Mutating an antibody Fv against a Hyphomicrobium SCP2 domain-containing protein

The target is an SCP2 domain-containing protein from unclassified Hyphomicrobium: MIGLFERLPALVEANADLVKRGRFLSTDFALVVGATPLLVRVEAGRVTSVARGPFLLRPWTFSITAAPETWLKLLKPVPDPGTHDLMALSKVGLARIEGNLQPFMANLQVIKDIVTAPRALM

The starting Fv, numbered sequentially along each chain: VH: EVQLVQSGAEVKKPGSSVKVSCKASGYISSIDSFHWVRQAPGQGLEWIGYILPLLGMTKYAQKFQGRVTLTSDKSTSTAYMELSSLRSEDTAVYYCARANFDYIAMDVWGQGTTVTVSS VL: DIQMTQSPSSLSASVGDRVTITCRASEHDIGIMSWYQQKPGKVPKLLIYNVDYLFEGVPSRFSGSGSGTDFTLTISSLQPEDVATYYCQHLLRNIVTFGQGTRLEIK

Backbone model:
């Protein structure tokens, strides 16, 4: 899963509509694949970096955690009902969203679209 | 540590089918995928297709559409490639390879299975 | 369909030389590039994944680079054990395409 998320800078850059819709979003968040955190940095709607851990001080405002299998089901090109949406996964306990959720909730659709951008590689 | 062990060499007549097995041992993640790649004598690598068991997904190179079927058996950790309507041009070494999504590349290769198609 | 063209198709170099092998995609896309080494009589081995990441256990004299349609594999100081055929690989939407290969020999 890590390799798919490391493509986020290129994947988001290739989606001009997404960059435009997210232009007021600047945040750091973690995508946690099982126990492995990836630090995603967003500046004005562009993903500027994805860094592997370890991180001693958790340098992110919020995190999204799921098992590798859950991430892969979410990233299926035409995902199945129930694994198609990050909030649906959170509701049933397959994904966990923690930390300062203000930037997440204020930019919910943009963040969802960033997180699912790897579907284009599938 | 992951190892892929393939079935033994096969000699086939034109028009027949071959089924090659690829048994995985060691740690296999439920999200791993398996690719099949062949190499004719003195030639380069040619991708045949892949199977992703977790999602029930398969894809085949256009050249092999209609002649190849990729399957897997989770209980035995074994992937299979069946190639039908064999021709002399199908004479090659057939490799299976594991890919994981940490590298998005084929990081473990089987030893290869020689398939010879002759009249 | 994307085509991957490697150049040169064969190459002779001396121990210690810097060697560069190129791979050109027929079009620019968001696909992922990898490099493989196949020594004579051996199975292929992964060298470089995702353009420029060195696979574990691969000597640091190997490196990858590139963007757009042009990608390179570089061996900074050729060693005798580097005699092999090298393949680039493109992956997009789970479709894989290999370059035709570059055969590397020692003078």
């Amino acid at each position: 899963m890590i390799g798919l998320f490391e493509r986020l800078p290129a994947l988001v850059e290739a989606n001009a509509d997404l960059v435009k819709r997210g232009r007021f979003l600047s945040t750091d968040f973690a995508l946690v694949v099982g126990a492995t955190p990836l630090l995603v940095r967003v500046e004005a709607g562009r993903v500027t970096s994805v860094a592997r851990g370890p991180f001693l001080l958790r340098p992110w405002t919020f995190s999204i955690t799921a098992a590798p299998e859950t991430w892969l089901k979410l990233l299926k090109p035409v995902p199945d009902p129930g694994t198609h949406d990050l909030m649906a996964l959170s509701k049933v306990g397959l994904a966990r969203i923690e930390g300062n959720l203000q930037p997440f909730m204020a930019n919910l659709q943009v963040i969802k679209d960033i997180v699912t951008a790897p579907r284009a590689l599938m | 540590e992951v190892q892929l062990v393939q079935s033994g060499a096969e000699v086939k007549k034109p028009g027949s089918s071959v089924k090659v097995s690829c048994k995985a041992s060691g740690y296999i993640s439920s999200i791993d995928s398996f690719h099949w790649v062949r190499q004719a004598p003195g030639q380069g690598l040619e991708w045949i297709g892949y199977i992703l068991p977790l999602l029930g997904m398969t894809k085949y190179a256009q050249k092999f559409q209609g002649r190849v079927t990729l399957t897997s058996d989770k209980s035995t950790s074994t992937a299979y490639m069946e190639l039908s309507s064999l021709r002399s041009e199908d004479t090659a070494v057939y490799y299976c390879a594991r890919a994981n999504f940490d590298y998005i590349a084929m990081d473990v290769w089987g030893q290869g299975t020689t398939v010879t198609v002759s009249s | 369909d994307i085509q991957m063209t490697q150049s040169p198709s064969s190459l002779s170099a001396s121990v210690g030389d810097r060697v560069t092998i190129t791979c050109r995609a027929s079009e620019h896309d968001i696909g992922i590039m990898s490099w493989y080494q196949q020594k004579p009589g051996k199975v292929p081995k992964l060298l470089i994944y995702n353009v420029d990441y060195l696979f574990e256990g691969v000597p640091s004299r190997f490196s990858g680079s590139g963007s757009g349609t042009d990608f390179t594999l570089t061996i900074s100081s050729l060693q005798p054990e580097d005699v092999a055929t090298y393949y680039c690989q493109h992956l997009l939407r789970n479709i894989v395409t290999f370059g035709q290969g570059t055969r590397l020999e020692i003078k």

All structures and effects described here come from computation, not from experiment.

What happens when heavy-chain L55K and F101I replace a leucine resting on target Leu72, Lys73 and Lys76 and a phenylalanine against Met1, Leu4, Leu72 and Met122? Predicted binding is far weaker. No reliable pose emerges, so disrupted hydrophobic packing is only a guess at the cause.

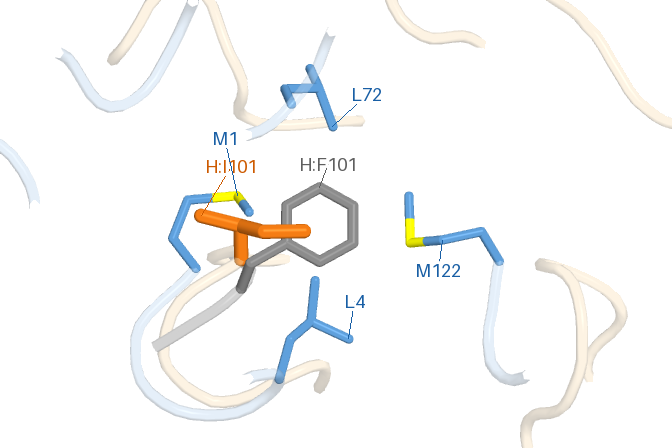
Heavy-chain F101I with target Met1, Leu4, Leu72 and Met122, showing the old side chain gray, the new orange and target residues blue. Throughout, dashed lines are the polar contacts of just the one model drawn; a bond that most other predictions lack is treated as absent in the text.

How do light-chain I30L, Y49H and R93N fare, given that Ile30 meets target Arg7 and Leu11, Tyr49 grazes Arg52, and Arg93 holds Leu121 and Met122? They are inferior to the start by the score. Leu30 adds target Ala10 and Ala14, but Asn93 loses the backbone hydrogen bond to Leu121 and the packing on Met122. Loosening the target's C-terminus may outweigh the gain.

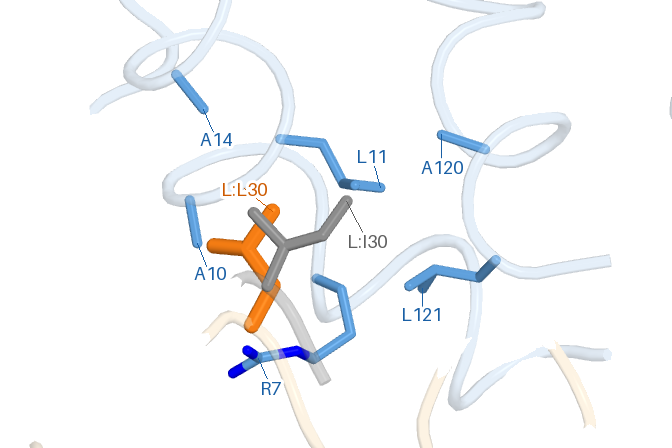
Light-chain I30L with target Arg7, Ala10, Leu11 and Ala14.

What if heavy-chain F101Y adds a hydroxyl to the ring beside target Met1 and Leu4, while light-chain I32Q replaces an isoleucine touching target Arg7 and Leu121? The pair is predicted to be deleterious. Tyr101 loses the ring's packing, and Gln32 keeps only Arg7. Either mutation could be responsible, though polar glutamine seems a poor partner for Leu121.

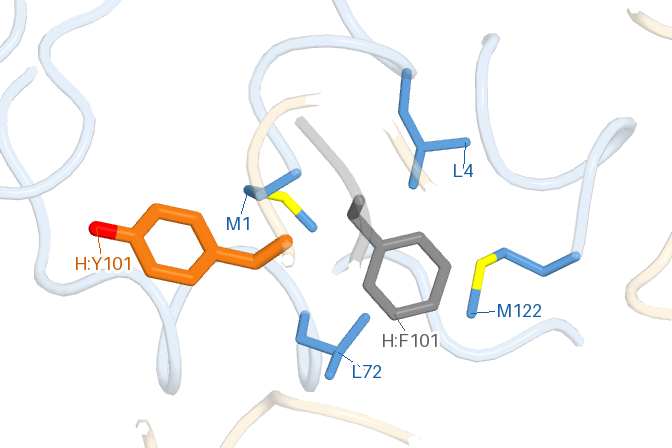
Heavy-chain F101Y with target Met1, Leu4, Leu72 and Met122.

Do light-chain I32V and R93K matter, at positions that contact target Arg7 and Leu121, and Leu121 and Met122, respectively? Predicted binding is stronger, making this the best design so far. Both residues keep their predecessors' contacts, which leaves the gain unexplained. Valine preserves a nonpolar branch, and lysine a long carbon stem suited to lying against methionine.

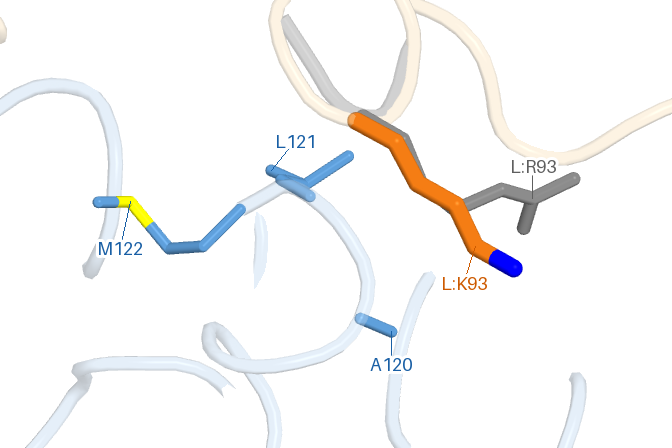
Light-chain R93K with target Ala120, Leu121 and Met122.

Heavy-chain Met57 lies on target Pro77, and light-chain Gly31 brushes target Arg7, so what comes of M57W and G31D? The result is inferior by the score. Trp57 also reaches target Lys76, but the light chain loses backbone hydrogen bonds to Arg7 and Leu121. Asp31 forms no salt bridge, and removing a flexible glycine may distort its loop.

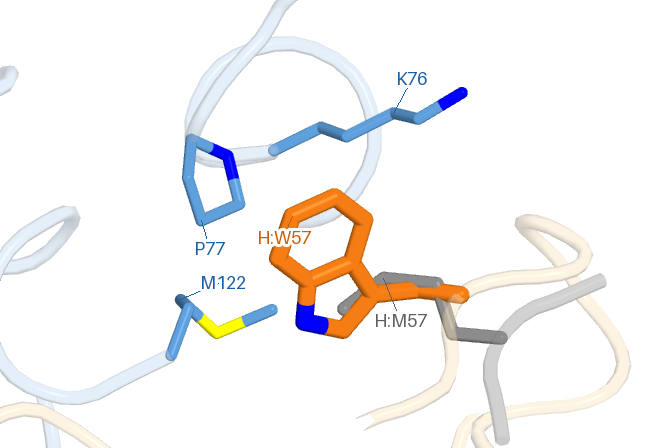
Heavy-chain M57W with target Lys76, Pro77 and Met122.

What about heavy-chain I31T, where isoleucine touches target Met1, Pro68, Glu69 and Leu72, with light-chain L91Y, where leucine scarcely reaches target Leu121? This round is predicted to be beneficial, and both mutations carry forward. Thr31 gives up only Met1, while Tyr91 hydrogen-bonds to the Leu121 backbone and light-chain Ile30 settles against target Ala120 and Leu121. A firmer hold on the C-terminus is the likely reason.

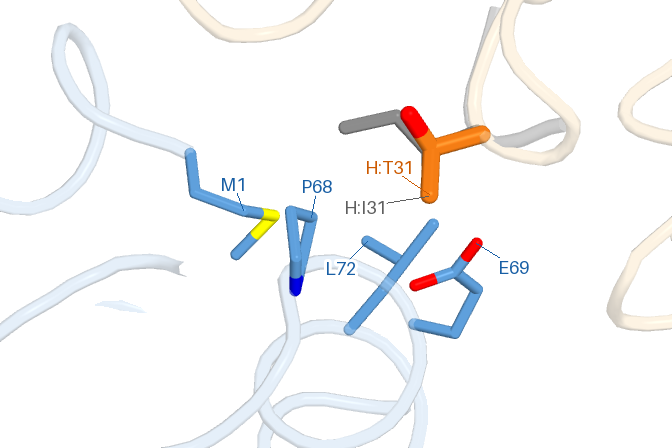
Heavy-chain I31T with target Met1, Pro68, Glu69 and Leu72.

Heavy-chain Leu54 and Leu55 together cover target Glu69, Leu72, Lys73 and Lys76, and light-chain Asn50 hydrogen-bonds to target Arg7. What do L54N, L55M and N50Y do? They make predicted binding far weaker. Asn54 leaves the target, Met55 loses Lys76, and Tyr50 trades its hydrogen bond to Arg7 for one to target Gly3. Thinner nonpolar cover around Leu72 probably contributes.

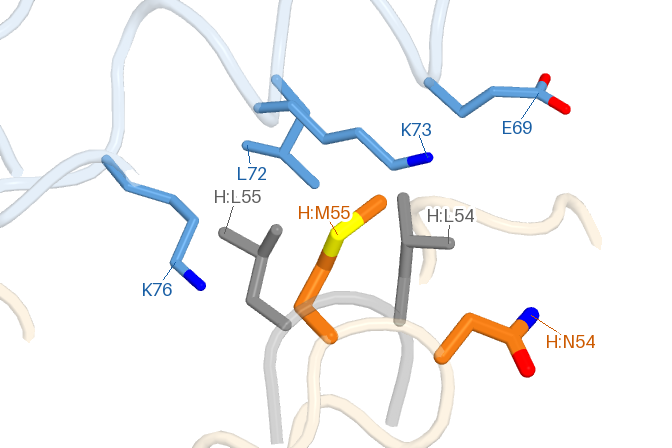
Heavy-chain L55M and L54N with target Glu69, Leu72, Lys73 and Lys76.

How does heavy-chain F101Y, amid target Met1, Leu4, Leu72 and Met122, behave alongside light-chain V51D, at a position with no lasting contact? The design is superior by the score and becomes the best so far. Tyr101 now retains all of phenylalanine's contacts, Asp51 forms a salt bridge with target Arg7, and light-chain Tyr53 meets target Glu6. The charge pair plausibly drives the gain, and tyrosine's effect seems to depend on its surroundings.

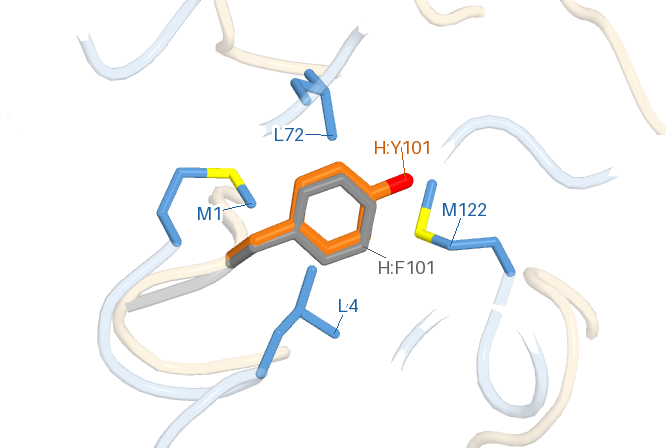
Heavy-chain F101Y with target Met1, Leu4, Leu72 and Met122.

What follows if heavy-chain Y101H changes that same ring and I104L reshapes the isoleucine on target Gly3 and Leu4? The combination is predicted to be deleterious. Leu104 keeps both partners, but His101 loses target Met122, and light-chain packing on Leu121 recedes. A smaller, more polar ring may bridge the target's two ends less well.

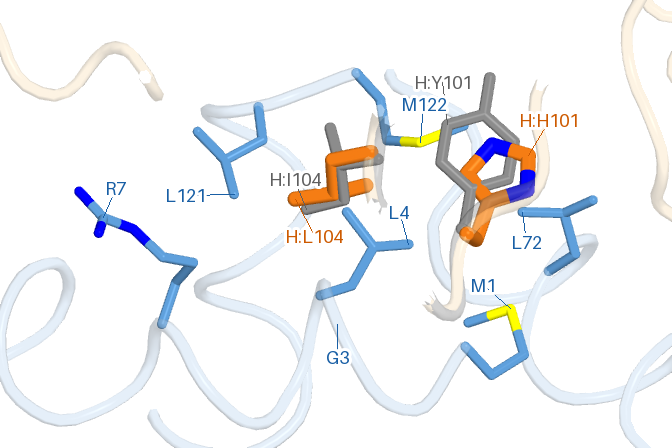
Heavy-chain Y101H and I104L with target Met1, Gly3, Leu4, Leu72 and Met122.

With light-chain Asp51 paired to target Arg7 and Tyr91 holding target Leu121, what is the effect of D51E and Y91G? Predicted binding is weaker. Glu51 preserves the salt bridge, whereas Gly91 offers neither hydrogen bond nor packing, so the missing tyrosine is the likelier cause.

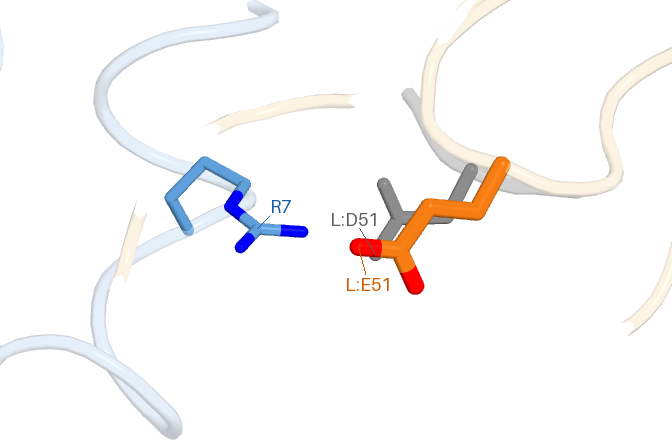
Light-chain D51E with target Arg7.

Heavy-chain Asp102 hydrogen-bonds to the backbone of target Met1, Ile2 and Gly3, and light-chain Ile30 sits against target Leu11, Ala120 and Leu121. Where do D102V and I30Q lead? They give a design inferior by the score. Val102, whose side chain cannot hydrogen-bond, only skims the target, and Gln30 retains just Leu11. Both swaps of polarity probably cost something.

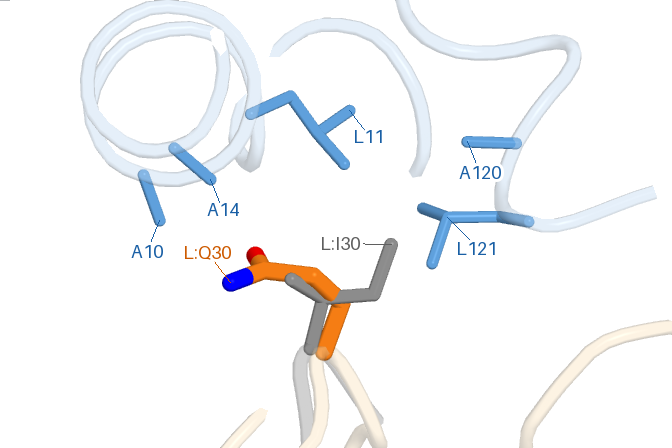
Light-chain I30Q with target Leu11, Ala120 and Leu121.

What if heavy-chain Y101N replaces the ring among target Met1, Leu4, Leu72 and Met122, and light-chain L92M replaces a leucine on target Leu121? This is predicted to be strongly deleterious. Asn101 keeps backbone hydrogen bonds to Met1 and Gly3 but packs only against Met1, and Met92 hardly reaches Leu121. Backbone pairing apparently cannot make up for lost hydrophobic contact.

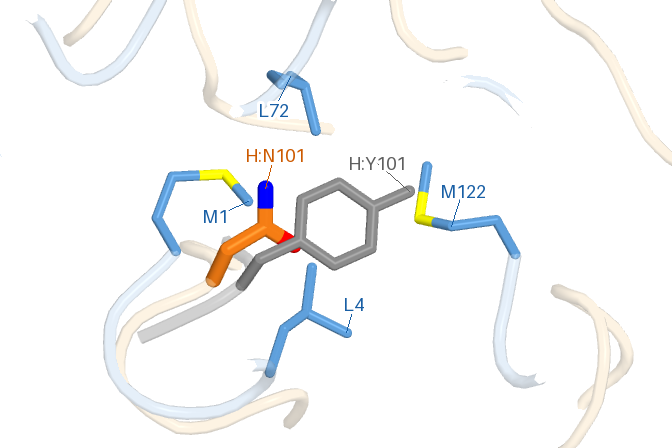
Heavy-chain Y101N with target Met1, Leu4, Leu72 and Met122.

How about light-chain I30V, shortening the side chain on target Leu11, Ala120 and Leu121, with M33L, where methionine has no stable target contact? The round is predicted to be neutral, and neither mutation is kept. Val30 retains Leu11, loses the other two and gains a backbone hydrogen bond to target Arg7, while Leu33 stays off the interface. The gains and losses may cancel.

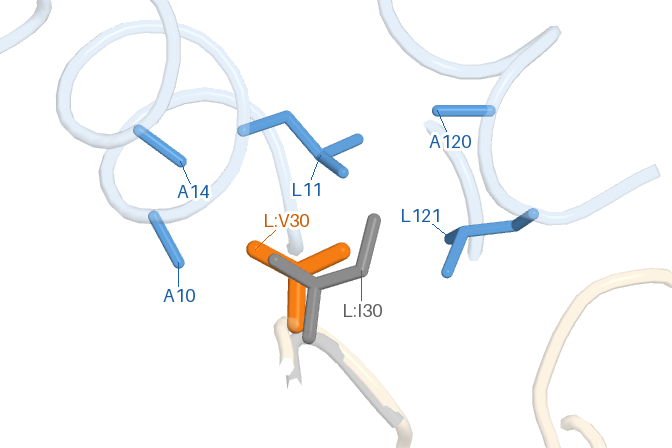
Light-chain I30V with target Leu11, Ala120 and Leu121.

Heavy-chain Ala99 makes no lasting contact, heavy-chain Ile104 rests on target Gly3 and Leu4, and light-chain Tyr53 leans on target Glu6. What do A99F, I104V and Y53R bring? Predicted binding is stronger, and all three carry forward. Phe99 remains out of contact, Val104 keeps both partners, and Arg53 forms a salt bridge with Glu6. That pairing may outweigh repulsion from nearby target Arg52 and some lost heavy-chain Tyr101 contacts, though no mutation is tested alone.

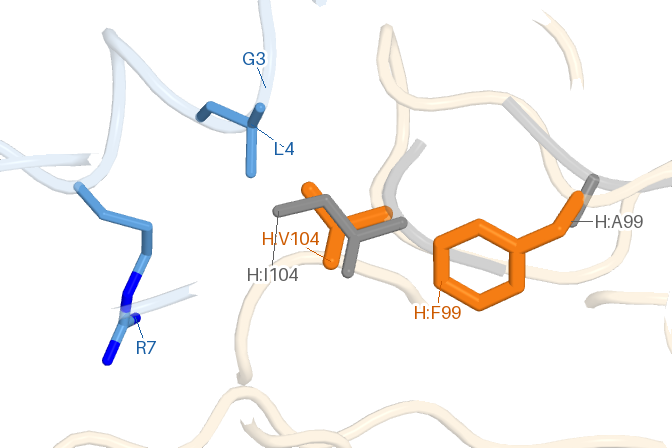
Heavy-chain I104V and A99F with target Gly3, Leu4 and Arg7.

What results from heavy-chain D102L, replacing the aspartate bonded to the target's first three residues and Arg52, with light-chain N94D, where asparagine grazes target Leu121 and Met122? The design is far inferior by the score. Without a dependable pose the cause is uncertain, but leucine cannot supply aspartate's side-chain hydrogen bonds, and Asp94 might repel the target's C-terminal carboxylate.

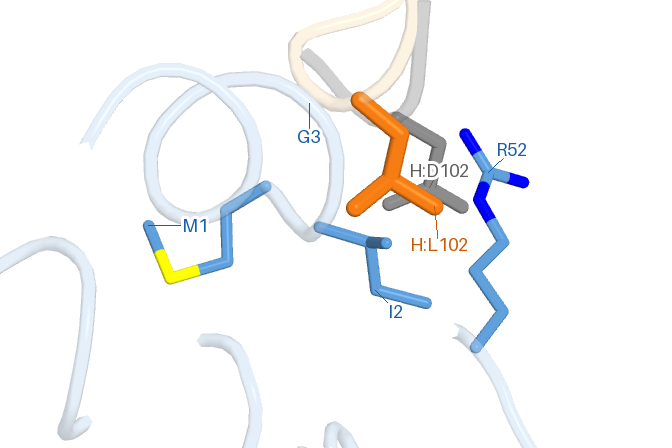
Heavy-chain D102L, laid onto the earlier design's pose, with target Met1, Ile2, Gly3 and Arg52.

Heavy-chain Leu54 touches target Glu69, Leu72 and Lys73, heavy-chain Val104 touches Gly3 and Leu4, and light-chain Tyr91 holds Leu121. How do L54N, V104L and Y91R compare? Together they are predicted to be deleterious. Leu104 adds target Arg7, but Asn54 again loses contact, and Arg91 keeps the hydrogen bond without the packing. Lost nonpolar contact at positions 54 and 91 is a plausible explanation.

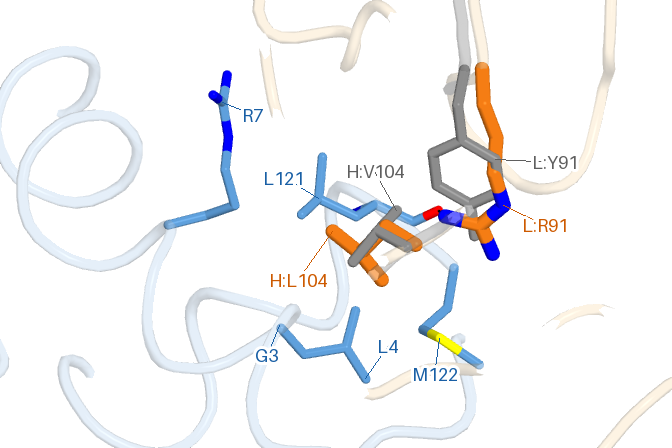
Heavy-chain V104L and light-chain Y91R with target Gly3, Leu4, Arg7 and Leu121.

The best design overall carries heavy-chain I31T, A99F, F101Y and I104V with light-chain I32V, V51D, Y53R, L91Y and R93K. Its interface is confidently modelled, and its predicted binding is far stronger than that of the start.

Its sequence: VH: EVQLVQSGAEVKKPGSSVKVSCKASGYISSTDSFHWVRQAPGQGLEWIGYILPLLGMTKYAQKFQGRVTLTSDKSTSTAYMELSSLRSEDTAVYYCARFNYDYVAMDVWGQGTTVTVSS VL: DIQMTQSPSSLSASVGDRVTITCRASEHDIGVMSWYQQKPGKVPKLLIYNDDRLFEGVPSRFSGSGSGTDFTLTISSLQPEDVATYYCQHYLKNIVTFGQGTRLEIK

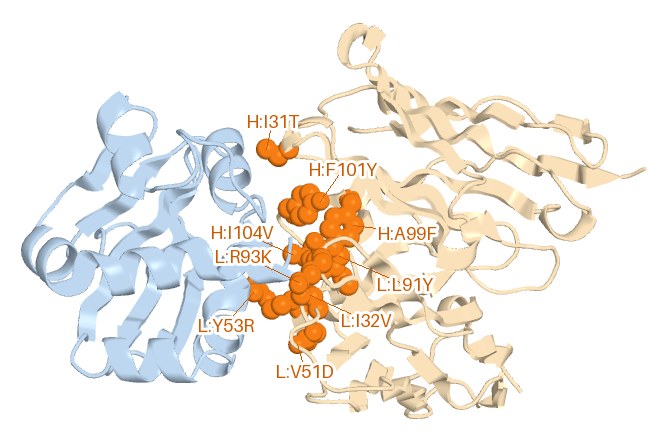
The whole final complex, with the target pale blue, the binder pale orange and side chains that differ from the start as orange spheres.

The predictions favor a binder that holds both ends of the target chain at once. In the heavy chain, that means a large aromatic, phenylalanine or tyrosine, at 101 against target Met1, Leu4 and Met122, aspartate at 102 for the N-terminal backbone, and valine or isoleucine at 104 over Gly3 and Leu4. Leucines at heavy-chain 54 and 55 cover the target helix around Leu72.

In the light chain, they favor branched nonpolar residues at 30 and 32, tyrosine at 91 and leucine at 92 beside target Leu121, and a long side chain such as lysine at 93 along Met122. Aspartate at light-chain 51 and arginine at 53 complement target Arg7 and Glu6.

They disfavor smaller residues at heavy-chain 101, nonpolar ones at 102, polar replacements for the packing leucines and isoleucines at heavy-chain 54 and 55 or light-chain 30 and 32, and removal of the ring at light-chain 91. Because every round combines mutations, each of these preferences is an inference.